The target was the quinol monooxygenase YgiN from Gallaecimonas pentaromativorans: MHEELAVVATIVAEQGFEAEVLAALKAVELKTQDEDGCLYYHLYRDSADSTRLVMLERWRDQAALDAHIAAAPFQALAQALEGKAQLQVTTLSREP

The starting design was a 64-residue minibinder: QRRRRVAVIVLAKDEDPDYYNVLFFYRDERGNLWFERAARVPREEVEEVKRRARELGIEVIEVD

The site combined a helical stretch of the target, from Asp66 to the loop residue Glu82, with a strand running from Gln86 to Thr90. The binder's third strand paired with that strand, Leu33 and Phe35 making backbone hydrogen bonds to the target's Val89 and Leu87, while side chains from its sheet rested on the helical stretch. Every structure and binding effect described here was computed, not measured.

The first variant was K13R/L23S/W34Y. The binder's Lys13 had no steady contact, Leu23 lay against the target's Phe74 and Ala78, and Trp34 against its Gln88. The predicted verdict was a severely impaired binder, with no reliable placement on the target. Serine may have left a nonpolar patch uncovered, but the three replacements could not be separated.

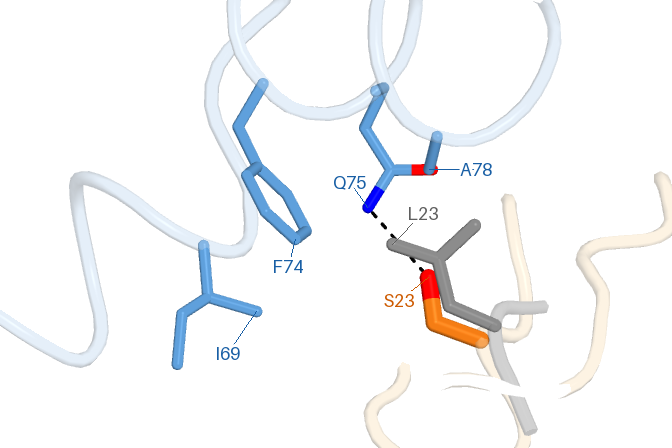
L23S beside Ile69, Phe74, Gln75 and Ala78, with the old side chain gray, the new one orange and target residues blue. Dashes in these pictures mark polar contacts in a single prediction; a bond that most other predictions lack is treated as absent in the text.

R37G removed a binder side chain that rested on the target's Glu82. Compared with the working design, still the starting sequence, it produced looser predicted binding and an uncertain pose. Losing a favorable charge and making the strand more flexible might both have mattered in this version of the binder.

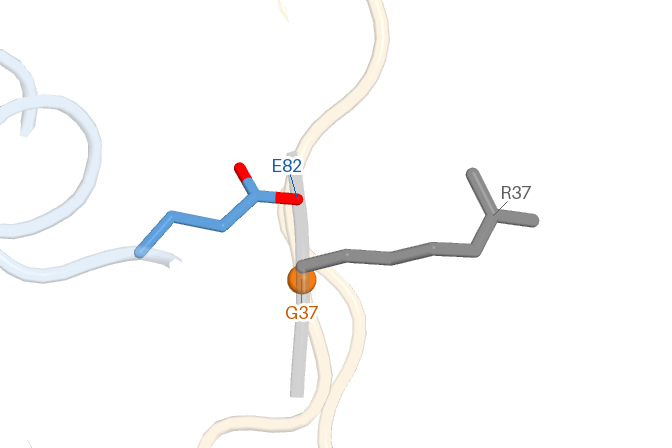
R37G with the target's Glu82.

D28Y replaced an aspartate in the binder's second strand that only grazed the target's Gln88. As a result, computed affinity fell sharply, and the binder no longer docked convincingly. So faint a contact did not explain the loss.

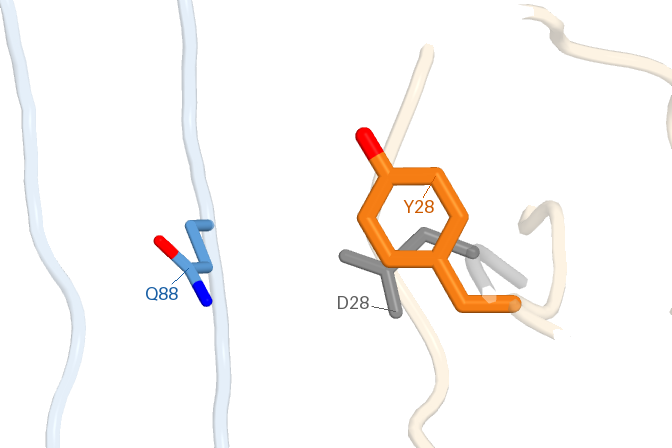
D28Y with the target's Gln88.

In L11V/F35I/V63A, the binder's Leu11 had just brushed the target's Ala70, Phe35 had covered Ala78, Glu82 and Leu87, and Val63 had met Asp66, Ala67 and Ala70. In silico, the combination lowered affinity greatly and left no dependable pose. All three side chains shrank, so lost packing was a plausible cause, though none could be blamed individually.

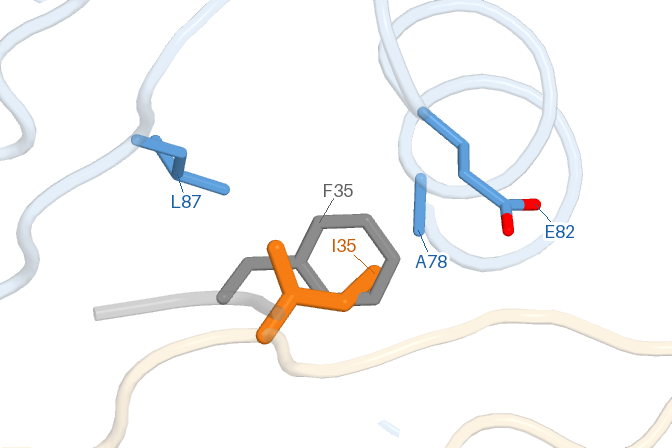
F35I with the target's Ala78, Glu82 and Leu87.

Next came N21S, at a binder asparagine in glancing contact with the target's Gln75 and Gln79. The modelled hold on the target was looser, and the pose was unresolved. Serine may have been too short to reach those amides, although the original contacts gave little evidence either way.

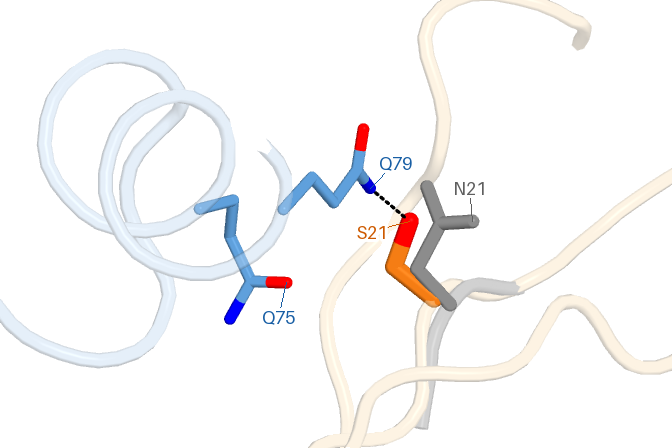
N21S with the target's Gln75 and Gln79.

Y26H changed a second-strand residue with no lasting target contact. The binder bearing it was predicted to engage the target about as tightly as the working design. Histidine stayed out of the interface too, and the replacement was not kept.

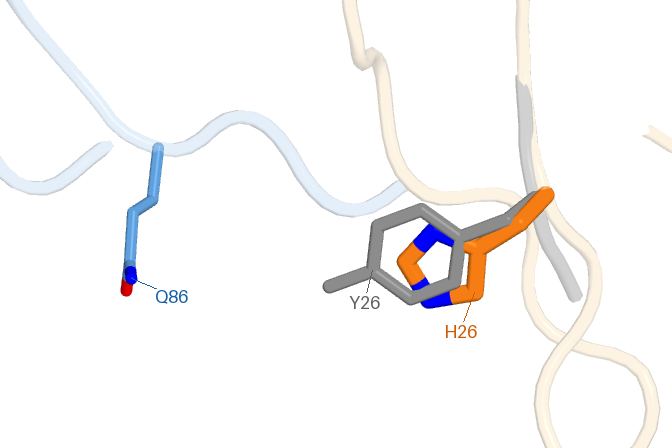
Y26H with the target's Gln86.

N32M/E36Y/I61V altered the binder's Asn32, which lay against the target's Gln88 and hydrogen-bonded to Thr90; Glu36, which skimmed Glu82; and Ile61, which rested on Asp66. The calculation returned a much poorer binder with no trustworthy pose. Methionine could not have reproduced the amide's hydrogen bonding, but that was only one candidate explanation.

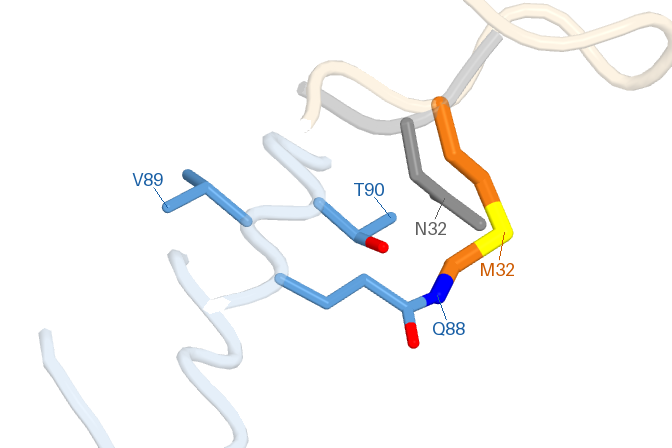
N32M with the target's Gln88, Val89 and Thr90.

A38I enlarged a third-strand residue whose only contact was a backbone hydrogen bond to the target's Glu82. It produced far tighter predicted binding and became the working design. Isoleucine kept that bond and packed against the target's Gln75, Ala78 and Gln79. The binder's Phe25 also reached the target's Ile69, while Leu23 let go of Ala78. The branched side chain probably filled space that alanine had left empty, covering Ala78 and the aliphatic parts of the glutamines.

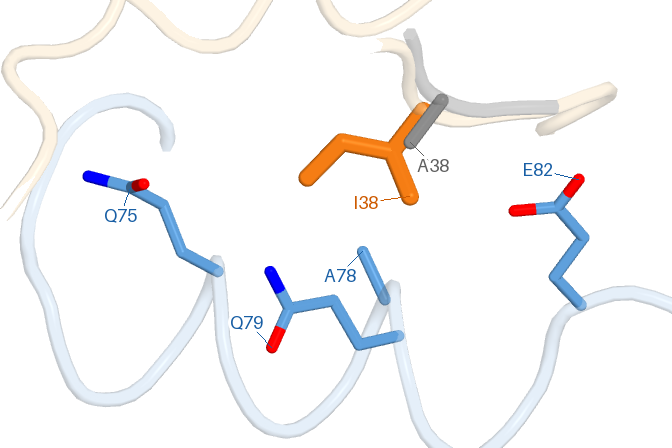
A38I with the target's Gln75, Ala78, Gln79 and Glu82.

L33T changed a binder residue paired through its backbone with the target's Val89. Computed affinity dropped steeply. The pairing survived, but the binder's neighboring Asn32 switched its hydrogen bond from the target's Thr90 to Gln88. Leucine may have helped hold this end of the strand in position, a role the smaller, polar threonine might fill poorly.

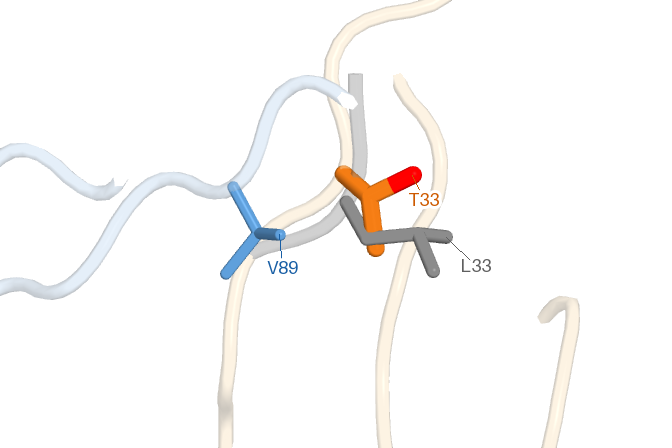
L33T with the target's Val89.

In L23I/Y26H/E36L, the binder's Leu23 had been leaning on the target's Phe74, Tyr26 had no stable contact, and Glu36 was at the fringe of Glu82. The models indicated higher affinity, and this variant became the working design. Ile23 met both Ile69 and Phe74 of the target, the binder's Phe25 added contact with Phe74, and Phe35 reached the target's Leu81. His26 remained uninvolved and Leu36 peripheral. Fuller hydrophobic packing could account for the gain, as could removing a negative charge near Glu82. Y26H had been neutral alone, but neither of the other replacements was isolated.

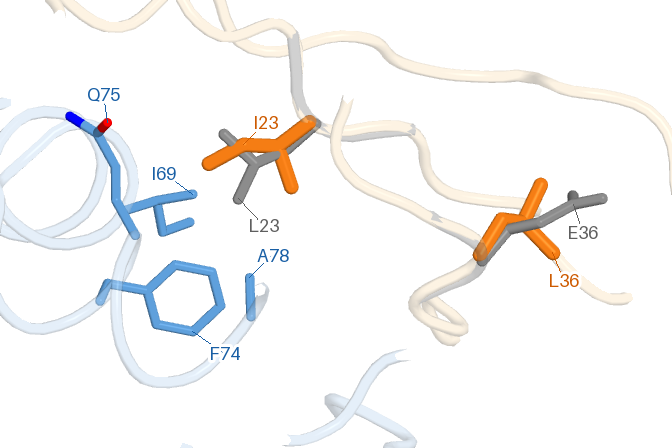
L23I and E36L with the target's Ile69, Phe74, Gln75 and Ala78.

N21T/I23Y/V63N changed the binder's Asn21, by now hydrogen-bonded to the target's Gln75; Ile23, on Ile69 and Phe74; and Val63, on Asp66, Ala67 and Ala70. The predicted hold was much looser. Thr21 still bonded to Gln75 and also packed against it. Tyr23 kept the old contacts, reached Ala78 and bonded to the backbone of Ile69, while Asn63 bonded to the backbone of Asp66 but lost both alanines. Meanwhile the binder's Val10 came off the target's Ile69 and Ala70, and Ala12 came off Gln75. The new hydrogen bonds apparently did not repay the lost packing, perhaps because the bulky tyrosine propped the surfaces apart, though no replacement was tested alone.

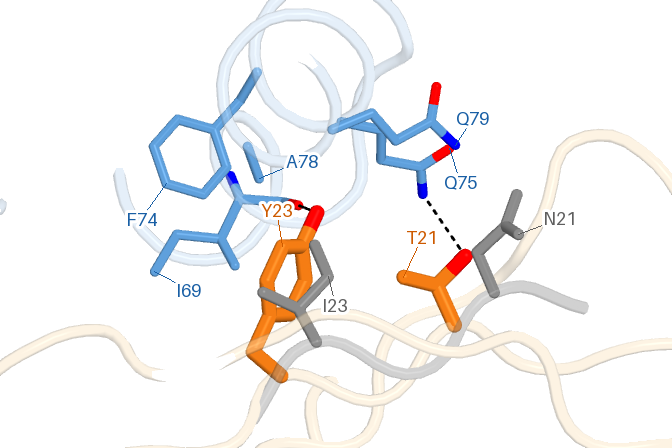
I23Y and N21T with the target's Ile69, Phe74, Gln75, Ala78 and Gln79.

I38F put an aromatic ring where the binder's isoleucine had lain against the target's Gln75, Ala78 and Gln79. This variant was expected to engage less tightly than the working design. Phenylalanine retained those contacts and the backbone bond to Glu82, but the binder's Ile23 gained contact with Gln75 and Ala78, and Phe25 lost the target's Ile69. The ring was probably a little too large, shifting how the sheet sat.

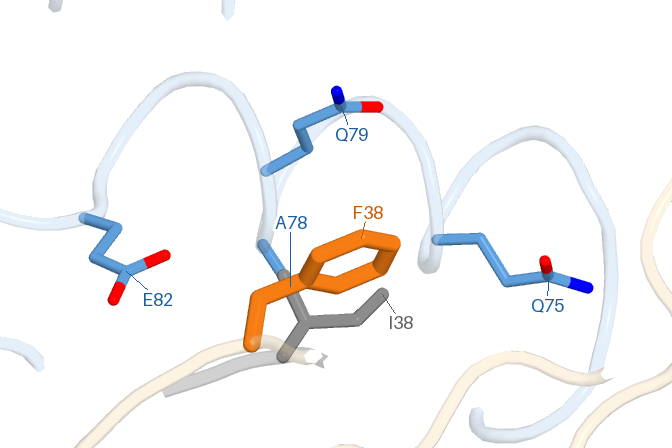
I38F with the target's Gln75, Ala78, Gln79 and Glu82.

I61V shortened the binder residue resting on the target's Asp66. The prediction was an equivalent binder, and the replacement was not adopted. Valine still reached Asp66, suggesting that the extra carbon mattered little and that the earlier loss with N32M/E36Y/I61V owed more to the other two replacements.

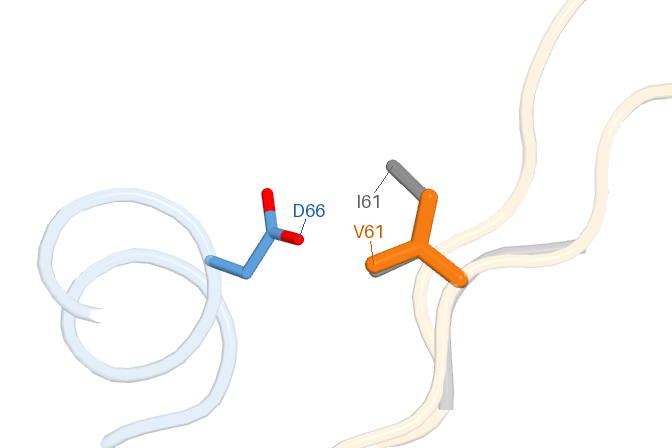
I61V with the target's Asp66.

R30Q changed a binder loop residue with no persistent target contact. It produced essentially unchanged modelled binding and was not carried forward. Glutamine made no steady contact either, so the charge there seemed dispensable.

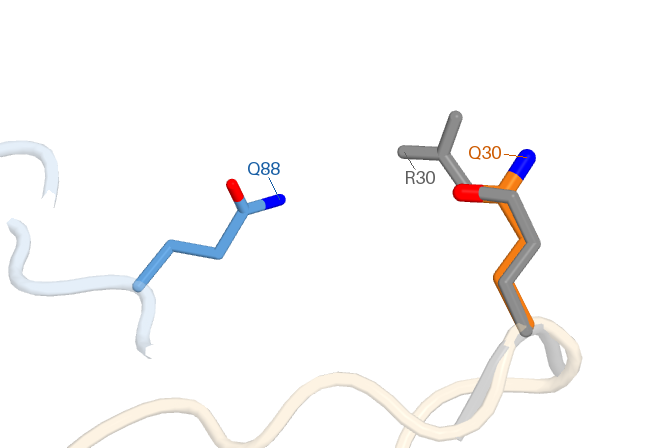
R30Q with the target's Gln88.

F24Y/R37G/R52E combined two binder positions without regular target contact, Phe24 and the helical Arg52, with Arg37, which lay on the target's Glu82. Predicted affinity held, and the working design stayed as it was. Tyr24 and Glu52 made no steady contacts, and Gly37 only grazed Glu82. R37G alone had hurt the starting design, so either the improved interface depended less on the arginine or the accompanying replacements compensated.

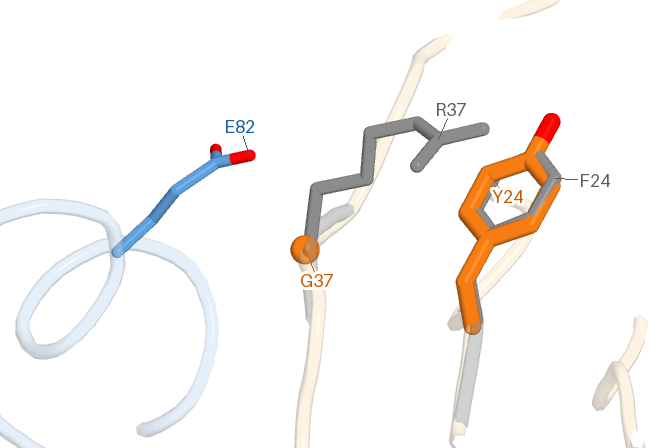
R37G and F24Y with the target's Glu82.

I38A restored the original alanine in place of the binder's isoleucine on the target's Gln75, Ala78 and Gln79. In silico, it lowered affinity substantially. Only the backbone bond to Glu82 remained at that position. The binder's Ile23 picked up Ala78, but Phe25 lost the target's Ile69, and Lys13 lost a backbone hydrogen bond to Gln75. The reversal supported the idea that Ile38 both filled a gap and helped seat the rest of the sheet.

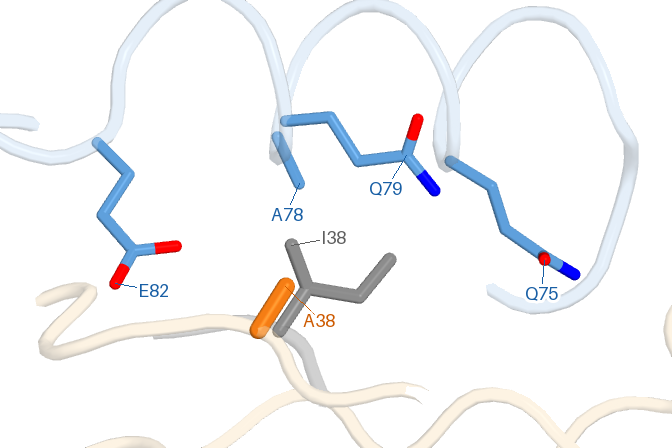
I38A with the target's Gln75, Ala78, Gln79 and Glu82.

The best design carried L23I/Y26H/E36L/A38I, had a confidently modelled interface and was predicted to bind far better than the start. Its sequence was: QRRRRVAVIVLAKDEDPDYYNVIFFHRDERGNLWFLRIARVPREEVEEVKRRARELGIEVIEVD

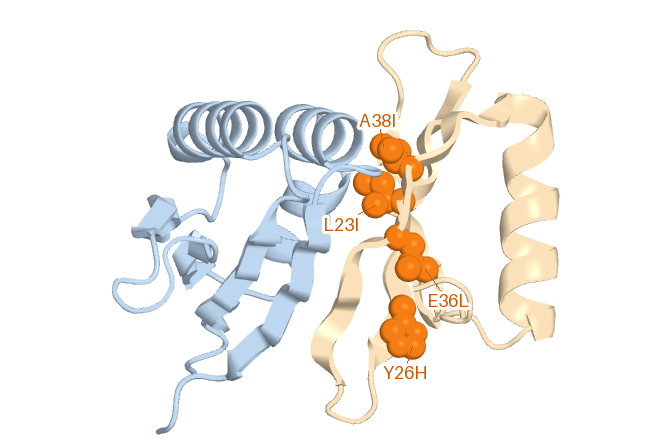
The whole final complex, with the target pale blue, the binder pale orange and side chains that differ from the start shown as orange spheres.

For this target, the predictions favored a binder strand paired with Leu87 and Val89, backed by well-fitted hydrophobic side chains on the helical stretch. The clearest preference was at binder position 38, where isoleucine on the target's Gln75, Ala78 and Gln79 did better than phenylalanine and far better than alanine. Single replacements also favored leucine over threonine at 33 and, in the starting design, asparagine over serine at 21 and aspartate over tyrosine at 28.

Less certainly, because the evidence came from combined replacements, the models favored the binder's Ile23 beside Phe25 on the target's Ile69 and Phe74, Phe35 across Ala78, Leu81 and Leu87, Val63 on Ala67 and Ala70, Trp34 on Gln88, and Asn32 bonded to Thr90. Binder positions 26, 30 and 61 tolerated the replacements tried, and the value of Arg37 depended on context. The predictions argued against shrinking the main packing residues, overfilling the space against the helical stretch, or trading nonpolar contact for extra hydrogen bonds.